User: The target is a type II toxin-antitoxin system RelE/ParE family toxin from Bacteroidota.

Target sequence: MLYQVVWDIKAKESLRAIYLYIKEASPSAAIMVRKEILNLTASLQKMPERFSTETYLKGSNKEFRSVSLWSYKIIYRIHEQKVRILDIIHTKRNTALIEKLDF

Starting minibinder: SEENEAEADREIQELFQEMERLARSGRPPTEEEKRRLRERMRRIKALGPGKIKDVLAMIRANGPEFAKLLLAAMQ

Computed backbone of the complex, before any changes:
């Protein structure tokens, strides 16, 4: 059974913000991260219920779910034959430690 | 080369998957896990001079646990 994946405006804006933030440091990394997010969200066409509910967002709304990609959390909801991508949230970015990495 | 770039991108994807797994484990990485991270970083560097910049840009965009893991492995 395949679900139709649709994106809310908020989620589109979040993806663009993520892309632009990474692009400041590396255009190729931005393309890679965007591709991985798009691939993961597209995979929700199949068995979107396989990931955990997100009880912290709504106590009474058990339909909110999330899937993680690294430090990003993609928030979505299943309704009938649709998977609606609601937002992509990001944990705290680590700009202070990056200067200590030496390769 | 295009083959080296594709291989480097696969290595970067695997690096971040491994770091995500290690961060979720809730324990410090073992010496073997640290060694694997170091080896993967060497391969990425050898496959393309700009690929370390890509790794750092992705770490900058993620949480602090990935930077901590790499710092621990590289020391």
């Amino acid at each position: 059974m395949l679900y139709q994946v649709v994106w809310d405006i908020k989620a589109k804006e979040s993806l663009r913000a993520i892309y632009l933030y990474i692009k400041e440091a590396s255009p190729s990394a931005a393309i890679m991260v965007r591709k991985e997010i798009l691939n993961l969200t597209a995979s929700l066409q199949k068995m979107p219920e396989r990931f955990s509910t997100e009880t912290y967002l709504k106590g009474s709304n058990k339909e909110f779910r999330s899937v993680s990609l690294w430090s990003y959390k993609i928030i979505y909801r299943i309704h009938e034959q649709k998977v609606r991508i609601l937002d992509i949230i990001h944990t705290k970015r680590n700009t202070a430690l990056i200067e200590k990495l030496d390769f | 080369s295009e083959e080296n770039e594709a291989e480097a991108d696969r290595e970067i994807q695997e690096l971040f998957q491994e770091m995500e797994r290690l961060a979720r484990s809730g324990r410090p990485p073992t010496e073997e896990e640290k060694r694997r991270l170091r080896e993967r970083m060497r391969r990425i560097k050898a496959l393309g001079p700009g690929k370390i910049k890509d790794v750092l840009a992705m770490i900058r965009a993620n949480g602090p646990e990935f930077a901590k893991l790499l710092l621990a492995a590289m020391q």

Reply: All structures and binding changes here are predictions, not measurements.

User: The starting design, our first template, has no reliable pose, so its contacts are unknown. What does E20Q, in binder helix 1, do to the strength of the complex?

Reply: Nothing notable is predicted. Gln20 does settle against the target's Trp70, but the template stays.

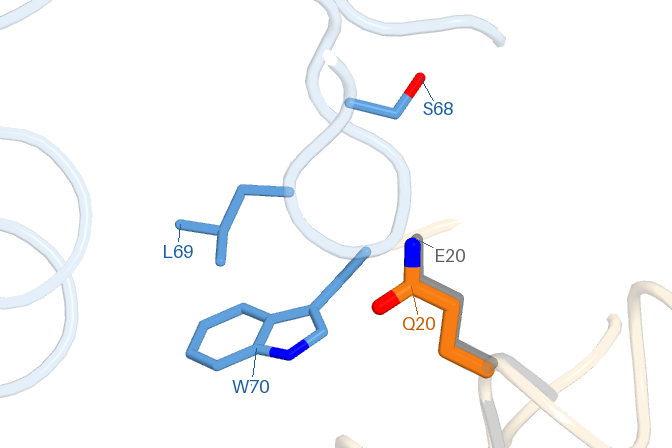
E20Q near target Ser68, Leu69 and Trp70, with the old side chain gray, the new one orange and target residues blue. Here and below, any dashes link polar atoms that lie close in one sampled model; the text follows the consensus of the predictions, so the two can differ.

User: True or false: R60N, in helix 3, would outperform the template.

Reply: False, it is predicted to underperform. With neither design docking convincingly, contacts cannot say why.

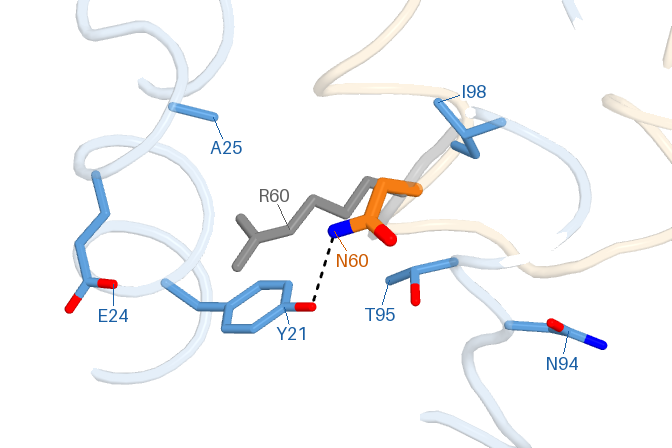
R60N near target Tyr21, Glu24 and Thr95.

User: Suppose I introduce P64Y in helix 4. What happens to binding?

Reply: Predicted binding decreases. The placement remains uncertain, leaving the loss unexplained.

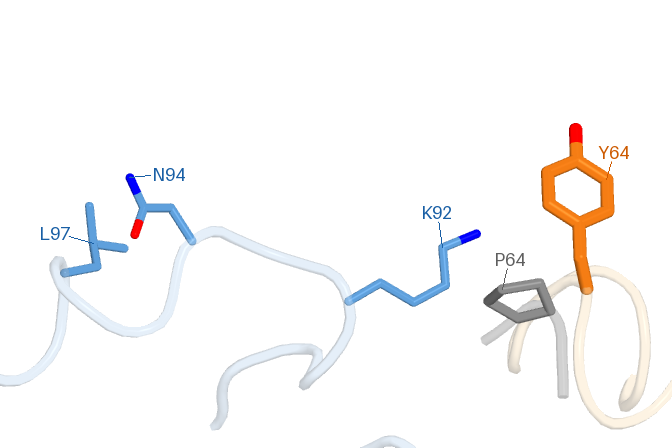
P64Y near target Lys92, Asn94 and Leu97.

User: What does Q13K, in helix 1, do to the complex?

Reply: It strengthens it greatly in the prediction and becomes the template. A definite pose appears, with Lys13 forming a salt bridge to the target's Glu36. Pairing opposite charges probably helps position the helix.

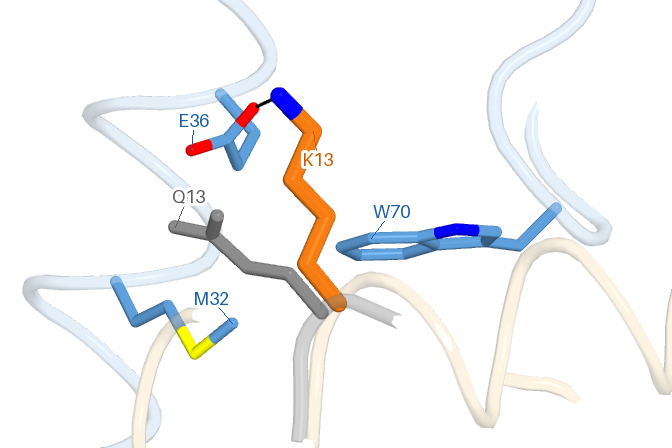
Q13K near target Met32, Glu36 and Trp70.

User: Binder Phe16, in helix 1, rests on the target's Trp70. True or false: F16Y would beat the template.

Reply: False, it is predicted to fall far behind, with no dependable pose. Tyrosine adds only a hydroxyl, so this spot may lack room or a partner for a polar tip.

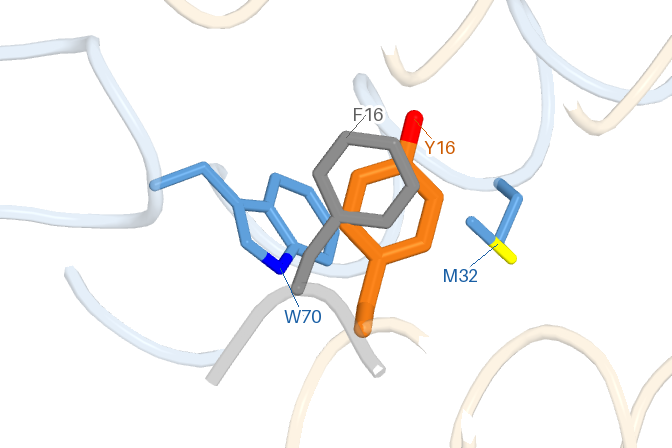
F16Y near target Met32 and Trp70.

User: In helix 3, Gly50 has no lasting target contact, while Met58 lies against the target's Ala29, Met32, Val33 and Trp70. What happens with G50S/M58I?

Reply: Predicted binding increases, and both edits enter the template. Ser50 makes no lasting contact either, and Ile58 keeps all those partners but Met32. Binder Asn62 gains packing on target Tyr72, while binder Leu56, Ala61 and Pro64 lose contacts. Isoleucine may fit the hydrophobic patch better, or serine may steady the helix, but their effects cannot be separated.

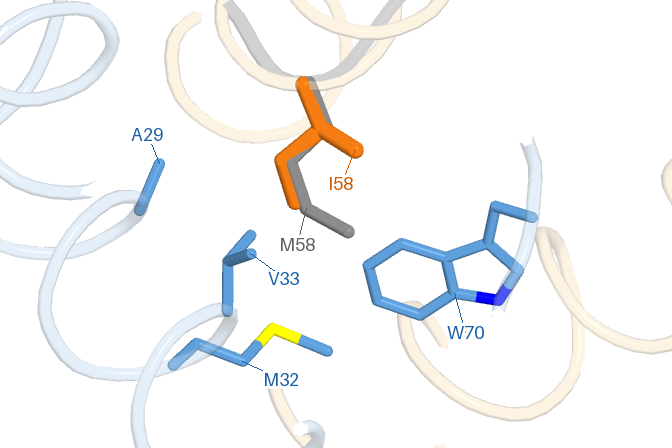
M58I near target Ala29, Met32, Val33 and Trp70.

User: Ile58 now touches the target's Ala29, Val33 and Trp70. What does I58W do?

Reply: It sharply weakens the predicted complex, and the pose becomes uncertain. A patch that accepts methionine and isoleucine is probably too tight for an indole ring.

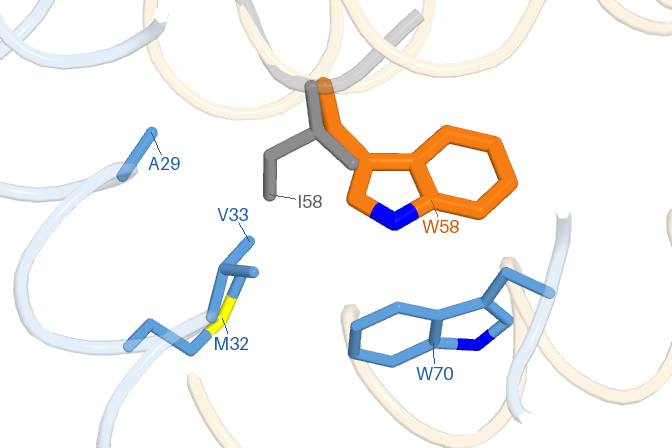
I58W near target Ala29, Met32, Val33 and Trp70.

User: Binder Glu20 leans on the target's Trp70 and hydrogen-bonds to its backbone. True or false: E20I would outperform the template.

Reply: False, it is expected to underperform. Ile20 only grazes Trp70, though binder Leu56 regains target Ile98. The position seems to want a long polar side chain, which would also fit the earlier tie with glutamine.

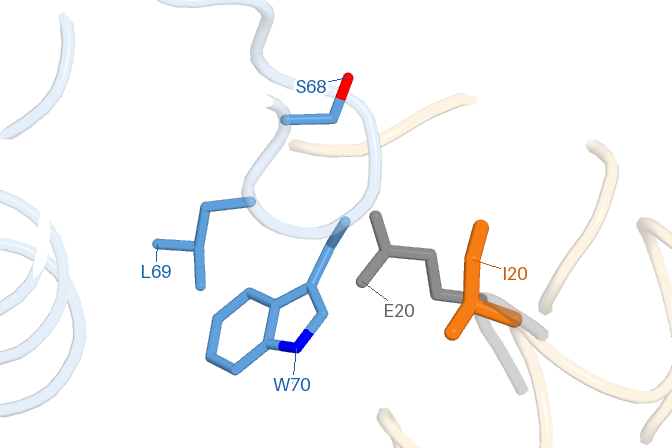
E20I near target Ser68, Leu69 and Trp70.

User: Met74, in helix 4, sits against the target's Phe103. What happens if I introduce M74Y?

Reply: Predicted binding stays put, and so does the template. Tyr74 also meets Phe103, suggesting either side chain can cover that ring. Elsewhere, binder Leu56 picks up target Ile98, while binder Asn62 loses a backbone hydrogen bond and some packing.

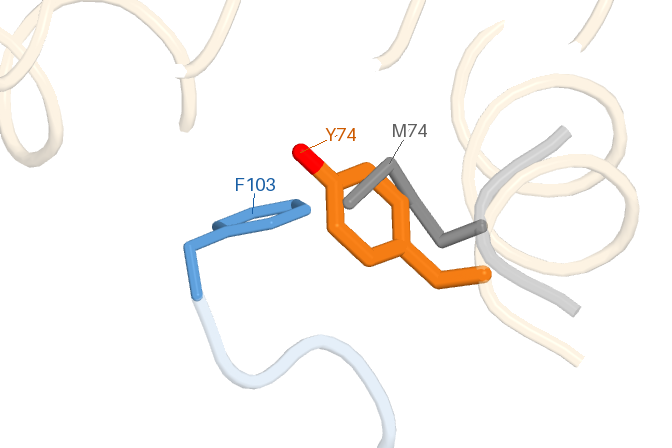
M74Y near target Phe103.

User: Back to Phe16, against the target's Trp70. What does F16M do to the complex?

Reply: It strengthens it in the prediction, giving a new template. Met16 still lies on Trp70, although binder Arg60 loses a salt bridge to target Glu24. A flexible nonpolar chain may fit the indole better than the rigid ring of phenylalanine or tyrosine.

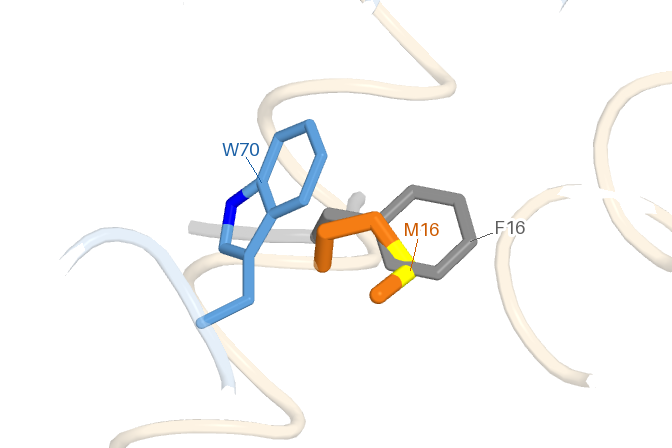
F16M near target Trp70.

User: Ala61, in helix 3, nestles against the target's Tyr21 and Ile22. True or false: A61I would beat the template.

Reply: False, it is predicted to do much worse. Ile61 keeps both partners and also reaches target Ile18 and Tyr72. Touching more residues need not mean fitting better: the branched chain probably crowds a space suited to a methyl group.

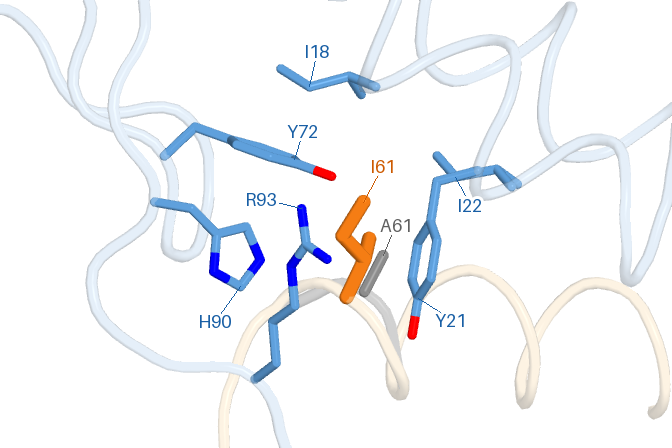
A61I near target Ile18, Tyr21, Ile22 and Tyr72, with the old binder laid onto the new pose.

User: In helix 3, Lys53 brushes the target's Ala25 and Ser26, while Asp54 hydrogen-bonds to its Ser26 and Ser28 and touches Ala29. What happens with K53Y/D54W?

Reply: Predicted binding drops steeply, and no trustworthy pose remains. Losing aspartate's bonds to the serines is a plausible cause, but either bulky ring could be responsible.

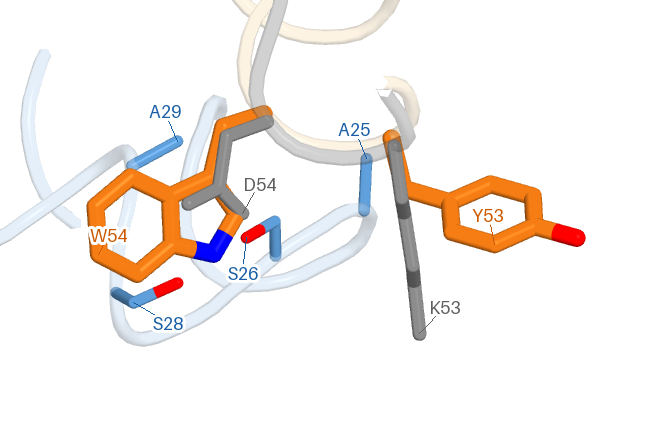
K53Y/D54W near target Ala25, Ser26, Ser28 and Ala29, with the variant laid onto the template's pose.

User: Binder Lys68, in helix 4, has no consistent target contact. What does K68R do?

Reply: Nothing notable is predicted, so lysine stays. Arg68 skims target Leu97, and binder Asp9 meets target Met32. Swapping one positive charge for another at the rim probably matters little.

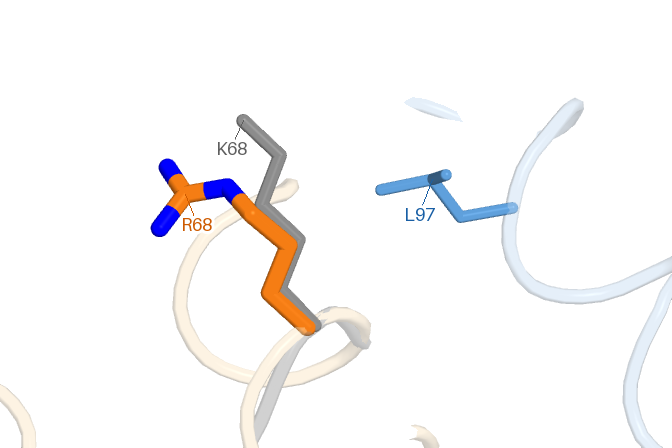
K68R near target Leu97, with the old binder laid onto the new pose.

User: Asn62, in helix 3, contacts the target's Trp70, Ser71 and Tyr72, hydrogen-bonding to both the side chain and backbone of Ser71. True or false: N62H would outperform the template.

Reply: False, it is predicted to be far weaker. His62 touches the same residues but loses the hydrogen bonds, probably because its ring cannot align with Ser71. New contacts from binder Lys13 and Arg60 do not compensate.

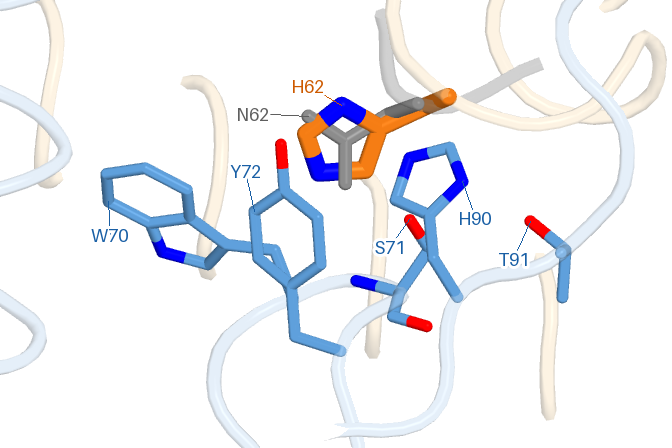
N62H near target Trp70, Ser71 and Tyr72, with the old binder laid onto the new pose.

User: And if I introduce N62E at that same position?

Reply: Predicted binding holds level, and asparagine stays. Glu62 gives up the Tyr72 contact and a bond from its own backbone, but its side chain still hydrogen-bonds to Ser71. Set beside histidine, this suggests those side-chain bonds are what count.

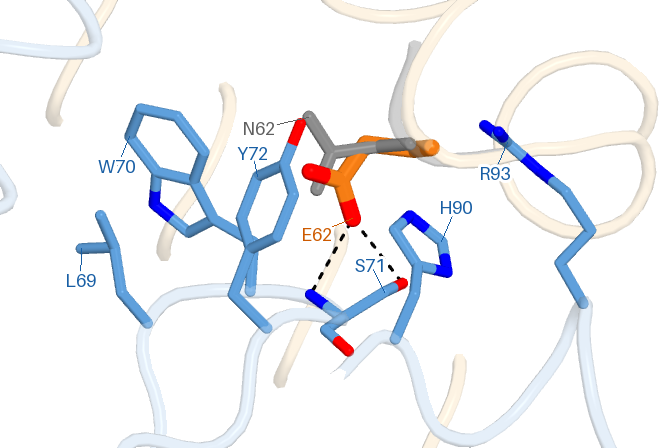
N62E near target Trp70, Ser71 and Tyr72.

User: Binder Arg60 lies along the target's Tyr21 and hydrogen-bonds to it. What does R60W do to the complex?

Reply: It weakens it in the prediction. Trp60 finds no stable partner, and binder Ala57 loses target Ala25. Since asparagine also fared worse, arginine's combination of reach and a polar tip probably matters.

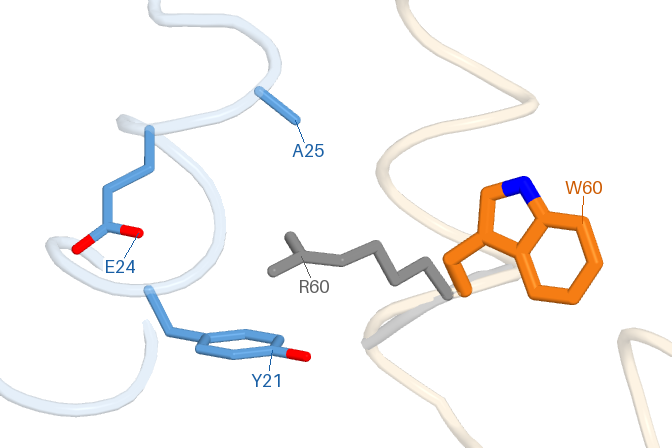
R60W near target Tyr21, Glu24 and Ala25.

User: Ala57, in helix 3, touches the target's Ala25. True or false: A57I would beat the template.

Reply: False, the two are predicted to tie, so alanine stays. Ile57 reaches target Ser26 as well, but binder Asn62 loses its Trp70 contact and a backbone bond to Ser71. The changes may cancel.

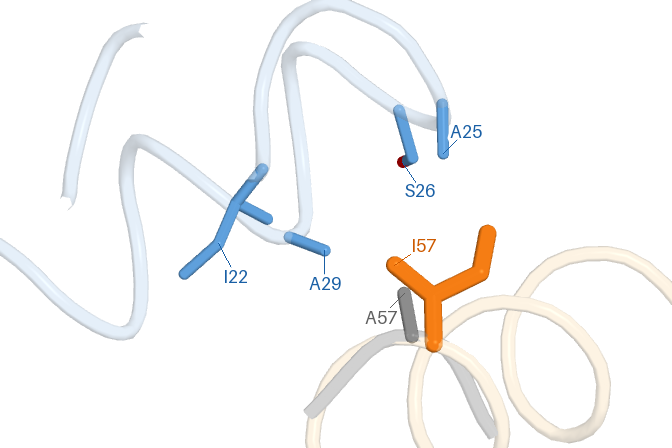
A57I near target Ala25 and Ser26, with the old binder laid onto the new pose.

User: Gln17, in helix 1, makes only glancing contact with the target's Trp70. What happens with Q17D?

Reply: Predicted binding increases, and this becomes the template. Asp17 hydrogen-bonds to Trp70, plausibly through the indole NH. Binder Lys53 also settles on target Ser26, while binder Lys13 loses its salt bridge to Glu36. The new interactions apparently outweigh that loss.

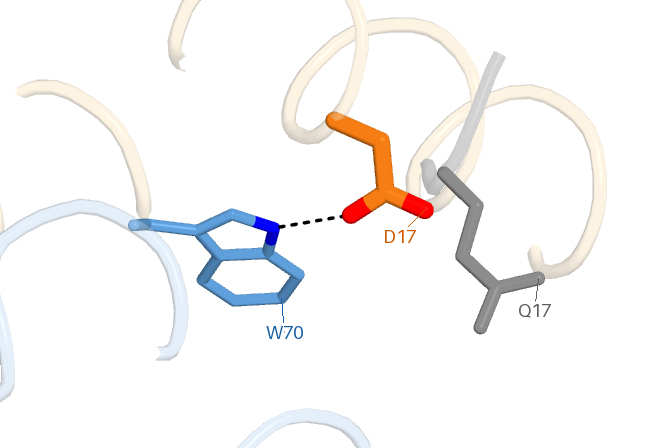
Q17D near target Trp70.

User: Which design is best overall?

Reply: The one carrying Q13K/F16M/Q17D/G50S/M58I, which has a confident pose and is predicted to bind far better than the start.

Its sequence: SEENEAEADREIKELMDEMERLARSGRPPTEEEKRRLRERMRRIKALGPSKIKDVLAIIRANGPEFAKLLLAAMQ

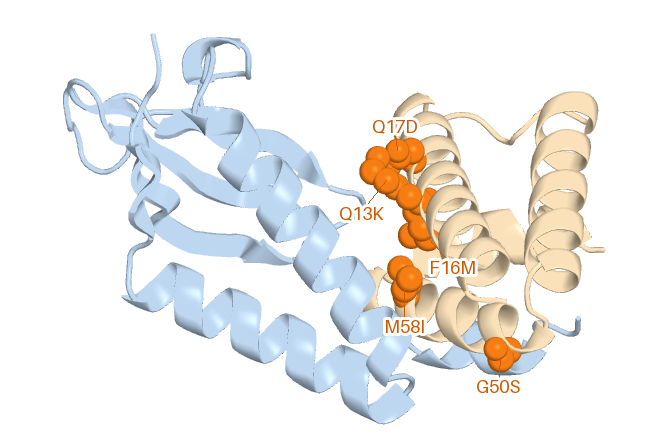
The final complex, with the target pale blue, the binder pale orange and side chains that differ from the start as orange spheres.

User: What does this target want from a binder?

Reply: The predictions favor surrounding the target's Trp70 with nonpolar packing from binder Met16 and Ile58 and hydrogen bonds from binder Asp17 and Glu20. They also favor lysine at binder position 13 beside target Glu36, though its salt bridge does not persist.

Along helix 3, they favor a small residue at 61, arginine at 60 against target Tyr21, and asparagine or glutamate at 62 to bond with target Ser71. Binder Asp54 bonds to target Ser26 and Ser28, but was never changed alone. Binder Leu56, Leu70, Leu71 and Met74 cover the hydrophobic stretch around target Leu101 and Phe103, though only Met74 was varied.

Positions 57, 68 and 74 tolerate the substitutions tried. The predictions disfavor tyrosine at 16, isoleucine at 20 or 61, tryptophan at 58, tryptophan or asparagine at 60, histidine at 62, paired aromatics at 53 and 54 and, on the undocked starting design, tyrosine at 64. Overall, they favor close fit and well-placed hydrogen bonds over added bulk.